The target is the GrdX protein from Bacillota.

Target sequence: MIITNNDMVYNKYKDEYCVEFYDCSIKEVMIKVRDRIHEGYKMLTHPLSSSIKPNESLYKSIMISDDKTVLDYNSLLIIENGIITCDKFNKIKYNIVYTDRIIEDFKLIDLTVLESALNRV

Starting minibinder: GNMTFQEALQEFRKKVKGMPGSEEEAKEKAREFKEEKKELLSDEELAVLEGGLVDIYIAVHNPEFFLHN

Folding the sequences together gives this model.
């Protein structure tokens, strides 16, 4: 299952995976994933990028398991740290204009990162 | 430029297969690739490219990286 605020991911993968699209912030995507971890879903992809400009992108896609079991403590630690880190860098203002082109490029980066984790060419 | 942003991301993704999977290597290779493409992409797109390439590099080298990173 994929939790995402990136409509490019939804439109491409809605027929192959369970994709939940929400028009929301990166932090809200991570909070939704945390709620699913508390329900027993395991997080399969890391919630943060190792980008040199944290929170510059507005888009995040996170893959979680399709089934639920017991609470996965490792998933919970990673997502909680991700939310804390997102809040830590929320005060940074980047000198960037979010034109339609730049928005598309950030969506393409997020899509490509997700596809690399899915082992696609 | 005479290259699309998507084409650049896909070229990098393919090029870095089999390279070492460290974060330091990711940063180095992303910086090198950005320099290689600086005449082929717009300045606007180059401004956001490097961070995206680091993320792609890391994702390519560890299918489980998202749970091990």
């Amino acid at each position: 299952m994929i939790i995402t605020n990136n409509d490019m991911v939804y439109n491409k993968y809605k027929d192959e995976y369970c994709v939940e699209f929400y028009d929301c912030s990166i932090k809200e995507v991570m909070i939704k994933v945390r709620d699913r971890i508390h329900e027993g879903y395991k997080m399969l992809t890391h919630p943060l990028s190792s980008s040199i400009k944290p929170n510059e992108s507005l888009y995040k896609s996170i893959m979680i398991s399709d089934d639920k079991t017991v609470l996965d403590y490792n998933s919970l630690l990673i997502i909680e740290n991700g939310i804390i880190t997102c809040d830590k860098f929320n005060k940074i203002k980047y000198n960037i204009v979010y034109t339609d082109r730049i928005i598309e490029d950030f969506k393409l980066i997020d899509l490509t990162v997700l596809e690399s984790a899915l082992n696609r060419v | 430029g005479n290259m699309t942003f998507q084409e650049a991301l896909q070229e990098f993704r393919k090029k870095v297969k089999g390279m070492p999977g460290s974060e330091e290597e990711a940063k180095e290779k992303a910086r090198e690739f950005k320099e290689e493409k600086k005449e082929l992409l717009s300045d606007e797109e180059l401004a956001v490219l490097e961070g995206g390439l680091v993320d792609i590099y890391i994702a390519v080298h560890n299918p489980e990286f998202f749970l091990h990173n």

All structures and binding changes here are computed predictions, not lab measurements.

## Mutant 1: K17T and I56R

What happens to binding if K17T and I56R go into the starting binder?

Prediction: Binding drops sharply, so the start remains the current lead.

Binder Ile56, in helix 3, rests against target Thr112, while the binder's loop residue Lys17 has no stable contact. The mutant cannot be placed reliably on GrdX. Burying a long, charged arginine is the likelier culprit, though neither edit is tested alone.

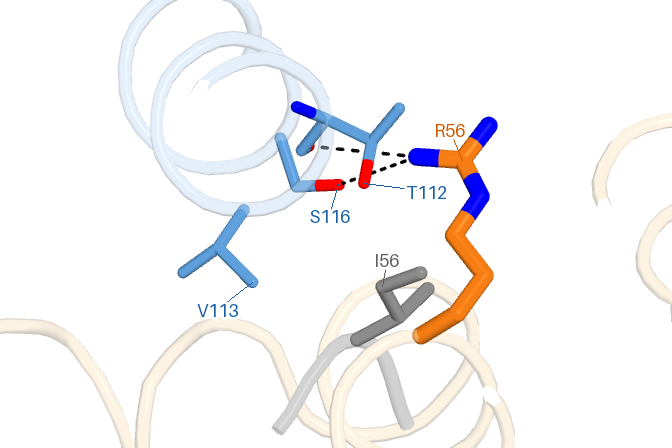
I56R beside target Thr112, Val113 and Ser116, with the old side chain gray, the new one orange and target residues blue. These views use one predicted model apiece and draw its polar contacts as dashes; the discussion ignores those that don't recur across predictions.

## Mutant 2: D55E and F66I

What's the likely effect of D55E with F66I?

Prediction: Likely no real change, and neither edit is kept.

Binder Asp55, in helix 3, hydrogen-bonds to target Ser49 and the backbone of Ser51; the longer glutamate keeps only the Ser49 bond. In the binder's tail loop, Phe66 touches target Ala117, and isoleucine also reaches Arg120 and Val121. The gains and losses may cancel.

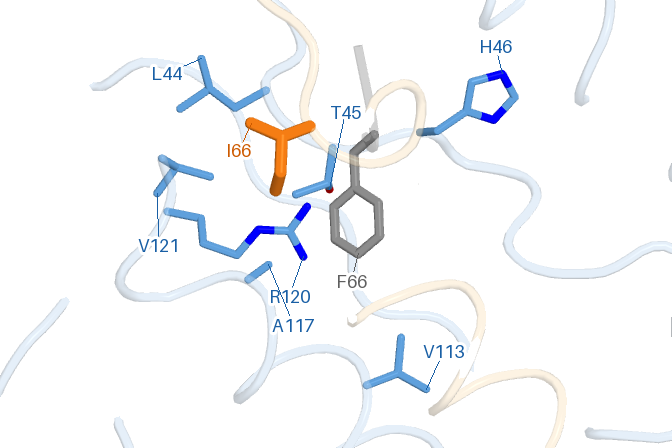
F66I with nearby target residues, including Ala117, Arg120 and Val121.

## Mutant 3: G52V

Does the G52V mutant bind more tightly or more loosely than the current lead?

Prediction: Much more loosely, so glycine stays.

Binder Gly52, in helix 3, only grazes target Ile109. Valine presses against it, but the binder shifts. Despite new contacts elsewhere, binder Phe5 and Leu9 lose target Leu108, and binder Val48 loses target Ile102. This suggests that having no side chain here lets the helix sit close.

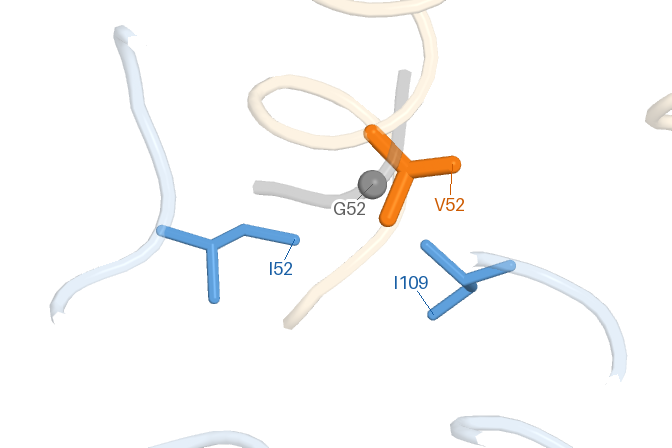
G52V with target Ile52 and Ile109.

## Mutant 4: E45Q and A59S

Should a binder carrying E45Q and A59S get priority?

Prediction: No particular reason; modelled binding is about the same, and both edits are left behind.

Both sit in helix 3. Binder Glu45 forms a salt bridge with target Arg101 but lies near the negative Asp105. Neutral glutamine still touches Arg101, giving up attraction and repulsion alike. Binder Ala59 skims target Val113 and Ser116, while serine meets the former and hydrogen-bonds to the latter, with no net benefit for the pair.

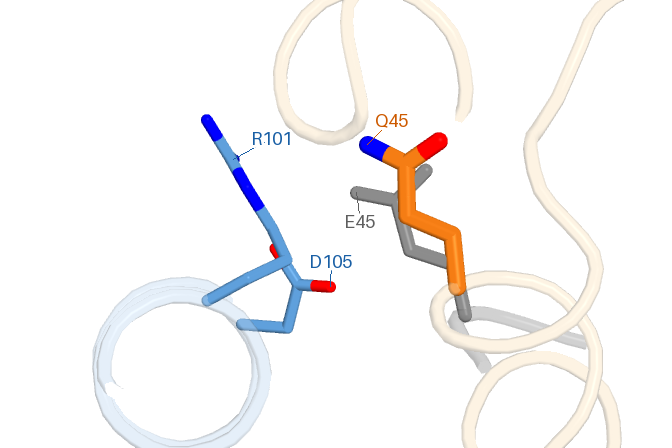
E45Q beside target Arg101 and Asp105.

## Mutant 5: L9M

How would L9M change the interaction with the target?

Prediction: It would weaken it greatly, so leucine is retained.

Binder Leu9, in helix 1, nestles against target Leu108, Ile109 and Thr112. With methionine, no trustworthy bound arrangement emerges. Both side chains are hydrophobic, so this patch probably depends on leucine's branched shape, which the longer, more flexible methionine lacks.

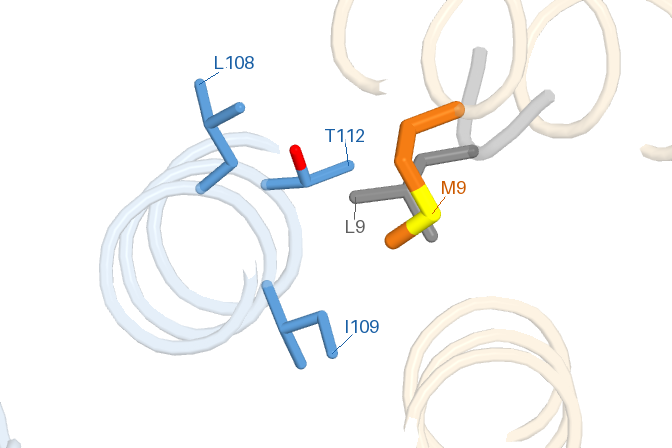
L9M with target Leu108, Ile109 and Thr112.

## Mutant 6: G52F

If you tried G52F, what would you anticipate for binding?

Prediction: A steep decline, and the edit is dropped.

Binder Gly52 lies just within reach of target Ile109. With phenylalanine, the binder's placement becomes too uncertain to read contacts from. As with valine, crowding is the plausible cause: an aromatic ring needs room that this face of helix 3 seems to lack.

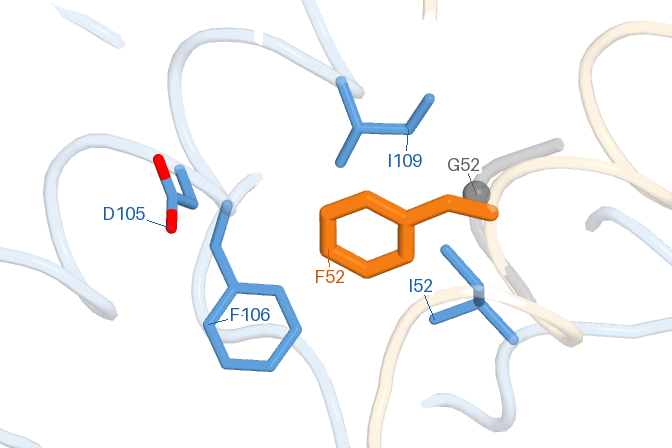
G52F among target Ile52, Asp105, Phe106 and Ile109.

## Mutant 7: E45D

What happens to binding when E45D is introduced?

Prediction: Binding increases, and this mutant becomes the current lead.

Binder Glu45 lies against target Arg101 and Asp105. Aspartate, a carbon shorter, gives up that packing but keeps the Arg101 salt bridge, and its charge is still near Asp105. The shorter acid may hold the bridge with less crowding, whereas the earlier glutamine could not form it at all.

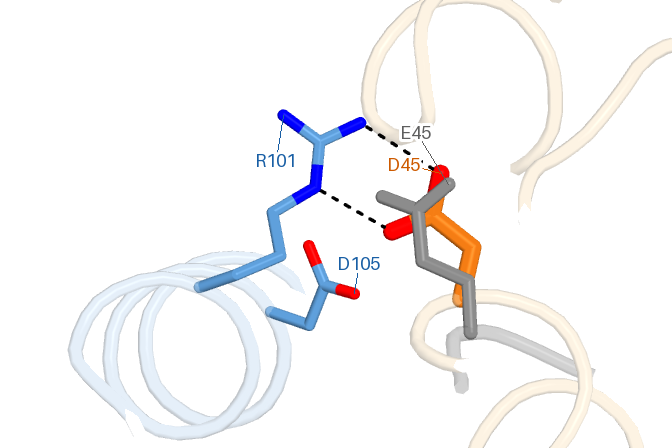
E45D beside target Arg101 and Asp105.

## Mutant 8: F66Y

What is F66Y likely to do?

Prediction: Likely very little, so the current lead stands.

In the current lead, binder Phe66 has no consistent partner on the target. Tyrosine adds a hydroxyl to the ring but only brushes target Leu44, Ala117 and Arg120. Neither ring appears to settle firmly onto this surface.

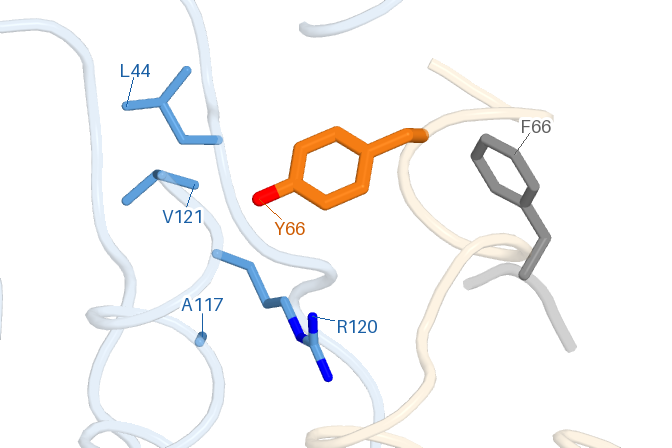
F66Y near target Leu44, Ala117, Arg120 and Val121, with the old binder overlaid on the new pose.

## Mutant 9: A47L and F66V

With A47L and F66V, is the binder's hold tighter or looser?

Prediction: Tighter than the current lead's, and both edits are carried forward.

Binder position 47, in helix 3, makes only glancing contact with target Lys53 as either alanine or leucine. In the tail, Val66 sits against target Arg120 and Val121, where Phe66 had no lasting contact. A compact side chain may fit better there, but the gain cannot be assigned to either edit alone.

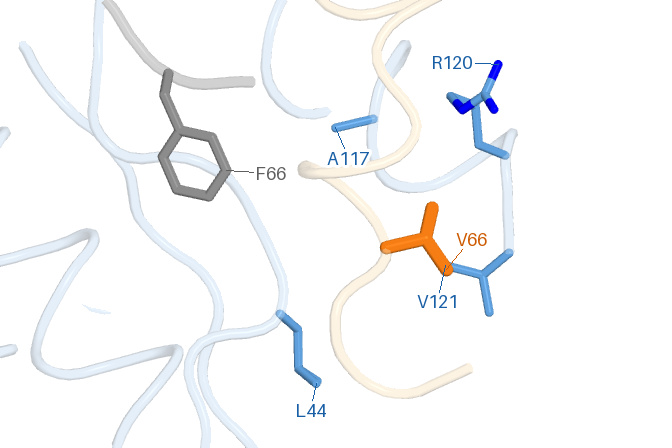
F66V near target Leu44, Ala117, Arg120 and Val121, with the old binder superimposed on the new pose.

## Mutant 10: H61N

Is H61N worth prioritizing?

Prediction: Yes; computed binding rises, making this the current lead.

Binder His61, at the end of helix 3, grazes target Arg120, while asparagine has no stable target contact. Elsewhere, binder Glu50 gains target Ile52, and binder Ile58 and Phe65 gain target Leu48. Binder Gln10 loses its hydrogen bond to target Glu115, and Phe65 its packing against target His46. The benefit may be indirect, through a resettling of helix and tail.

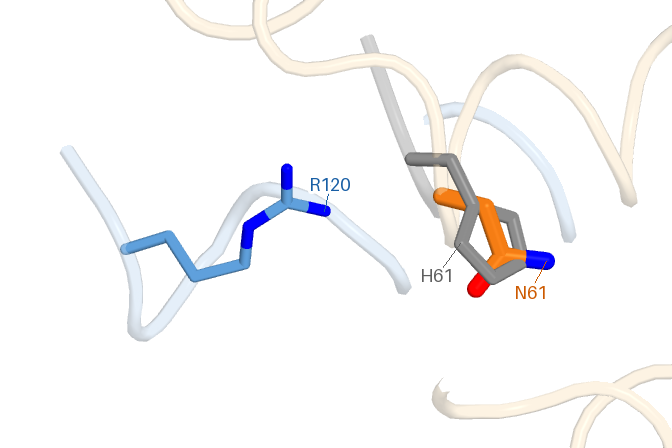
H61N beside target Arg120.

## Mutant 11: F65S

How would F65S affect the interaction?

Prediction: It likely wouldn't change it, and the edit is not kept.

Binder Phe65, in the tail, touches target Thr45, Leu48, Val113 and Ala117, and its backbone hydrogen-bonds to that of target His46. Serine loses the ring's contacts but keeps the backbone bond. That bond may matter more than the side chain, although the contacts don't explain why so much packing is dispensable.

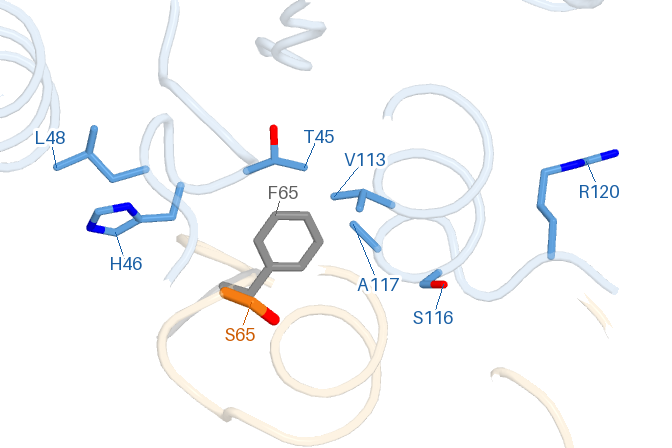
F65S with target residues including Thr45, His46, Leu48, Val113 and Ala117.

## Mutant 12: E44M

What would you expect from E44M?

Prediction: Essentially no change in binding, so glutamate stays.

Binder Glu44, early in helix 3, hydrogen-bonds to target Thr99 and leans on Arg101. Methionine keeps the Arg101 contact and loses the bond, while binder Val66 picks up target Val121. A hydrogen bond at the rim may be worth little because water competes for it.

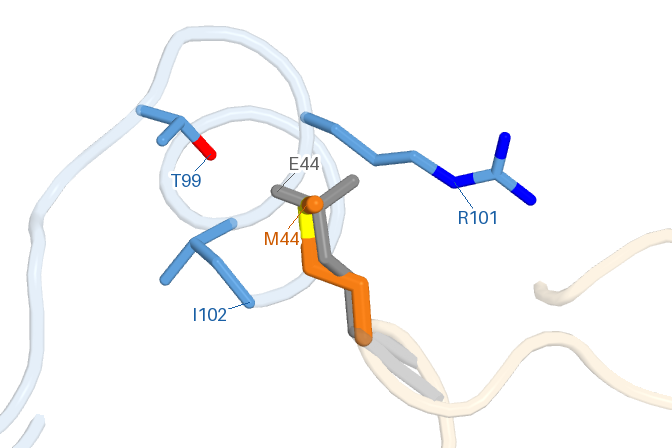
E44M with target Thr99, Arg101 and Ile102.

## Mutant 13: G52I

Suppose G52I goes in: what happens to binding?

Prediction: Binding falls steeply, and the current lead is unchanged.

Binder Gly52 still just skims target Ile109, and isoleucine leaves the complex without a dependable structure. A hydrophobic side chain might look like a natural partner for Ile109, but valine, phenylalanine and isoleucine all point to a shortage of space.

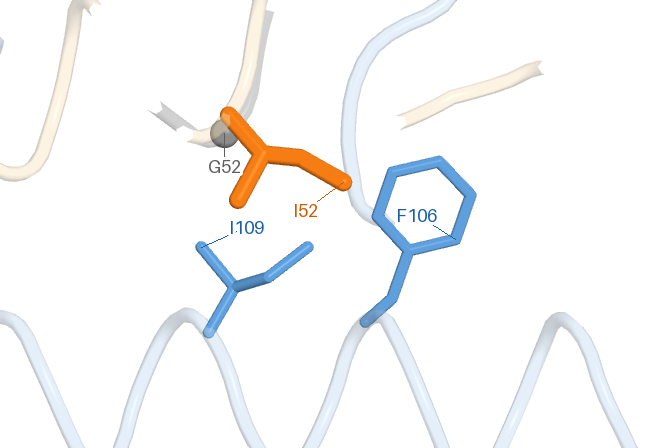
G52I beside target Phe106 and Ile109.

## Mutant 14: G52N and V66T

What's the likely result of pairing G52N with V66T?

Prediction: Likely a loss in binding, so neither is adopted.

Binder Asn52 makes fuller contact with target Ile109 than glycine does and hydrogen-bonds to target Glu56. Binder Val66 touches target Ala117 and Arg120; threonine trades Ala117 for Val121 and hydrogen-bonds to Arg120. Meanwhile, binder Glu23, Glu50 and Ile58 lose their packing against target Ser51, Ile52 and Leu48, respectively. Crowding at binder position 52 would fit the earlier mutants, though V66T may contribute.

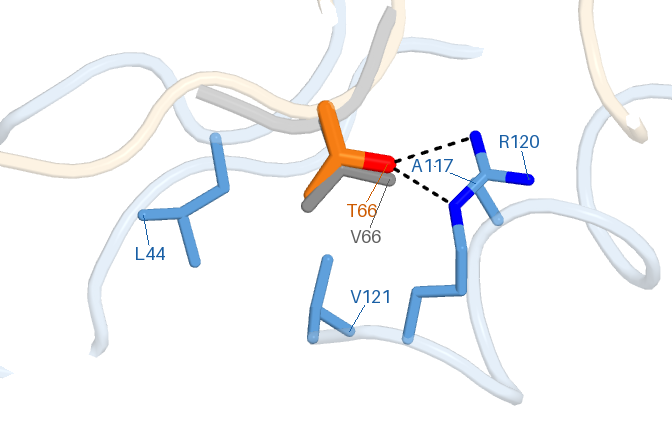
V66T with target Leu44, Ala117, Arg120 and Val121.

## Mutant 15: N62E

Does N62E make binding tighter or looser?

Prediction: Neither; it is expected to bind about as well, and is set aside.

Binder Asn62, in the loop after helix 3, lightly touches target Arg120. Glutamate could in principle form a salt bridge with that arginine, but it finds no stable partner on the target. It probably stays exposed to solvent, and contacts elsewhere shuffle without a net effect.

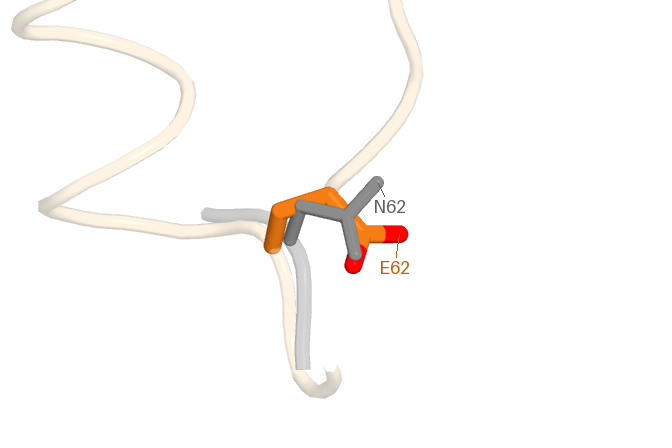
N62E, with no target residue close enough to be drawn.

## Mutant 16: F5D and E23A

Should F5D with E23A be high on the list to make?

Prediction: No; modelled binding falls a long way, and both edits are discarded.

Binder Phe5, in helix 1, covers target Asp105, Leu108 and Ile109. Aspartate gains a salt bridge to target Arg101, but abandons that packing and puts a negative charge near Asp105. In helix 2, binder Glu23 touches and hydrogen-bonds to target Ser51, while alanine does neither. Losing the ring is a plausible cause, though the edits are not separated.

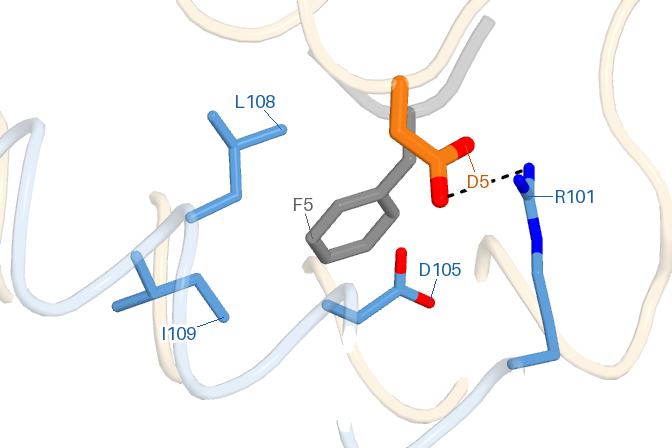
F5D with target Arg101, Asp105, Leu108 and Ile109.

## Mutant 17: V54F and D55S

How would V54F and D55S alter the interaction?

Prediction: They would likely leave it much as it is, so neither is kept.

In helix 3, binder Val54 touches target Ile52, and phenylalanine spreads onto Ser50 and Ser51 as well. Binder Asp55 rests on target Ser50, whereas serine only brushes Ser49, Ser50 and Val113. Binder Glu23 also swaps its hydrogen bond from target Ser51 to Ser50. It looks like an even trade.

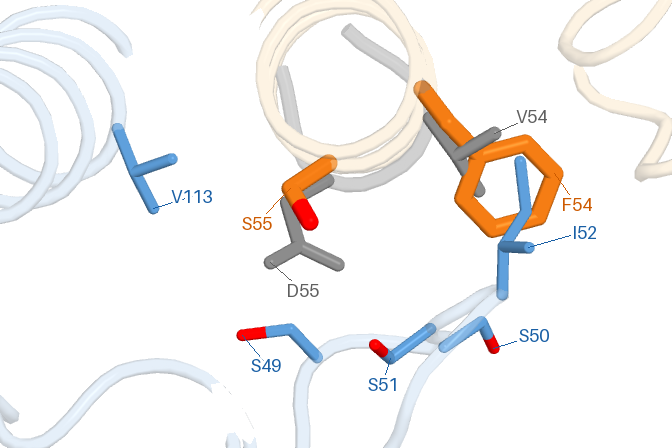
V54F and D55S with target Ser49, Ser50, Ser51, Ile52 and Val113.

## The best design and what GrdX wants

The best design is mutant 10, which carries E45D, A47L, H61N and F66V. It is predicted to bind far better than the start, with a confidently modelled interface.

Final sequence: GNMTFQEALQEFRKKVKGMPGSEEEAKEKAREFKEEKKELLSDEDLLVLEGGLVDIYIAVNNPEFVLHN

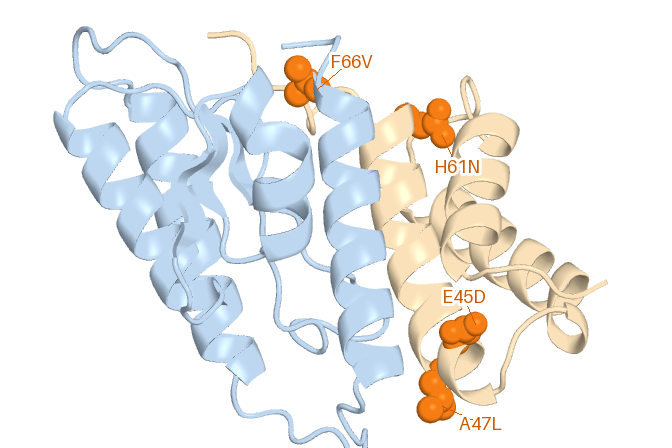
The final complex, with the target pale blue, the binder pale orange and side chains that differ from the start as orange spheres.

The predictions favor a closely fitted hydrophobic face against the target helix running from Arg101 to Ala117. Binder Phe5, Leu9 and Ile56 cover the patch formed by target Leu108, Ile109 and Thr112, while binder Val48 meets target Ile102 and Phe106. Binder position 52 does best as glycine, since every mutant with a side chain there fares worse.

Around this core, the predictions favor a short acid at binder position 45, facing target Arg101, along with asparagine at 61 and the pairing of Leu47 with Val66. The binder's tail lies along the target through backbone hydrogen bonds from Phe65 and Leu67 to target His46 and Leu44. Binder positions 44, 54, 55, 59, 62 and 65 tolerate the edits tried, some only in pairs, without a gain.

The predictions argue against bulk at position 52, methionine at 9 and, on the evidence of paired edits, charge at 5 or 56.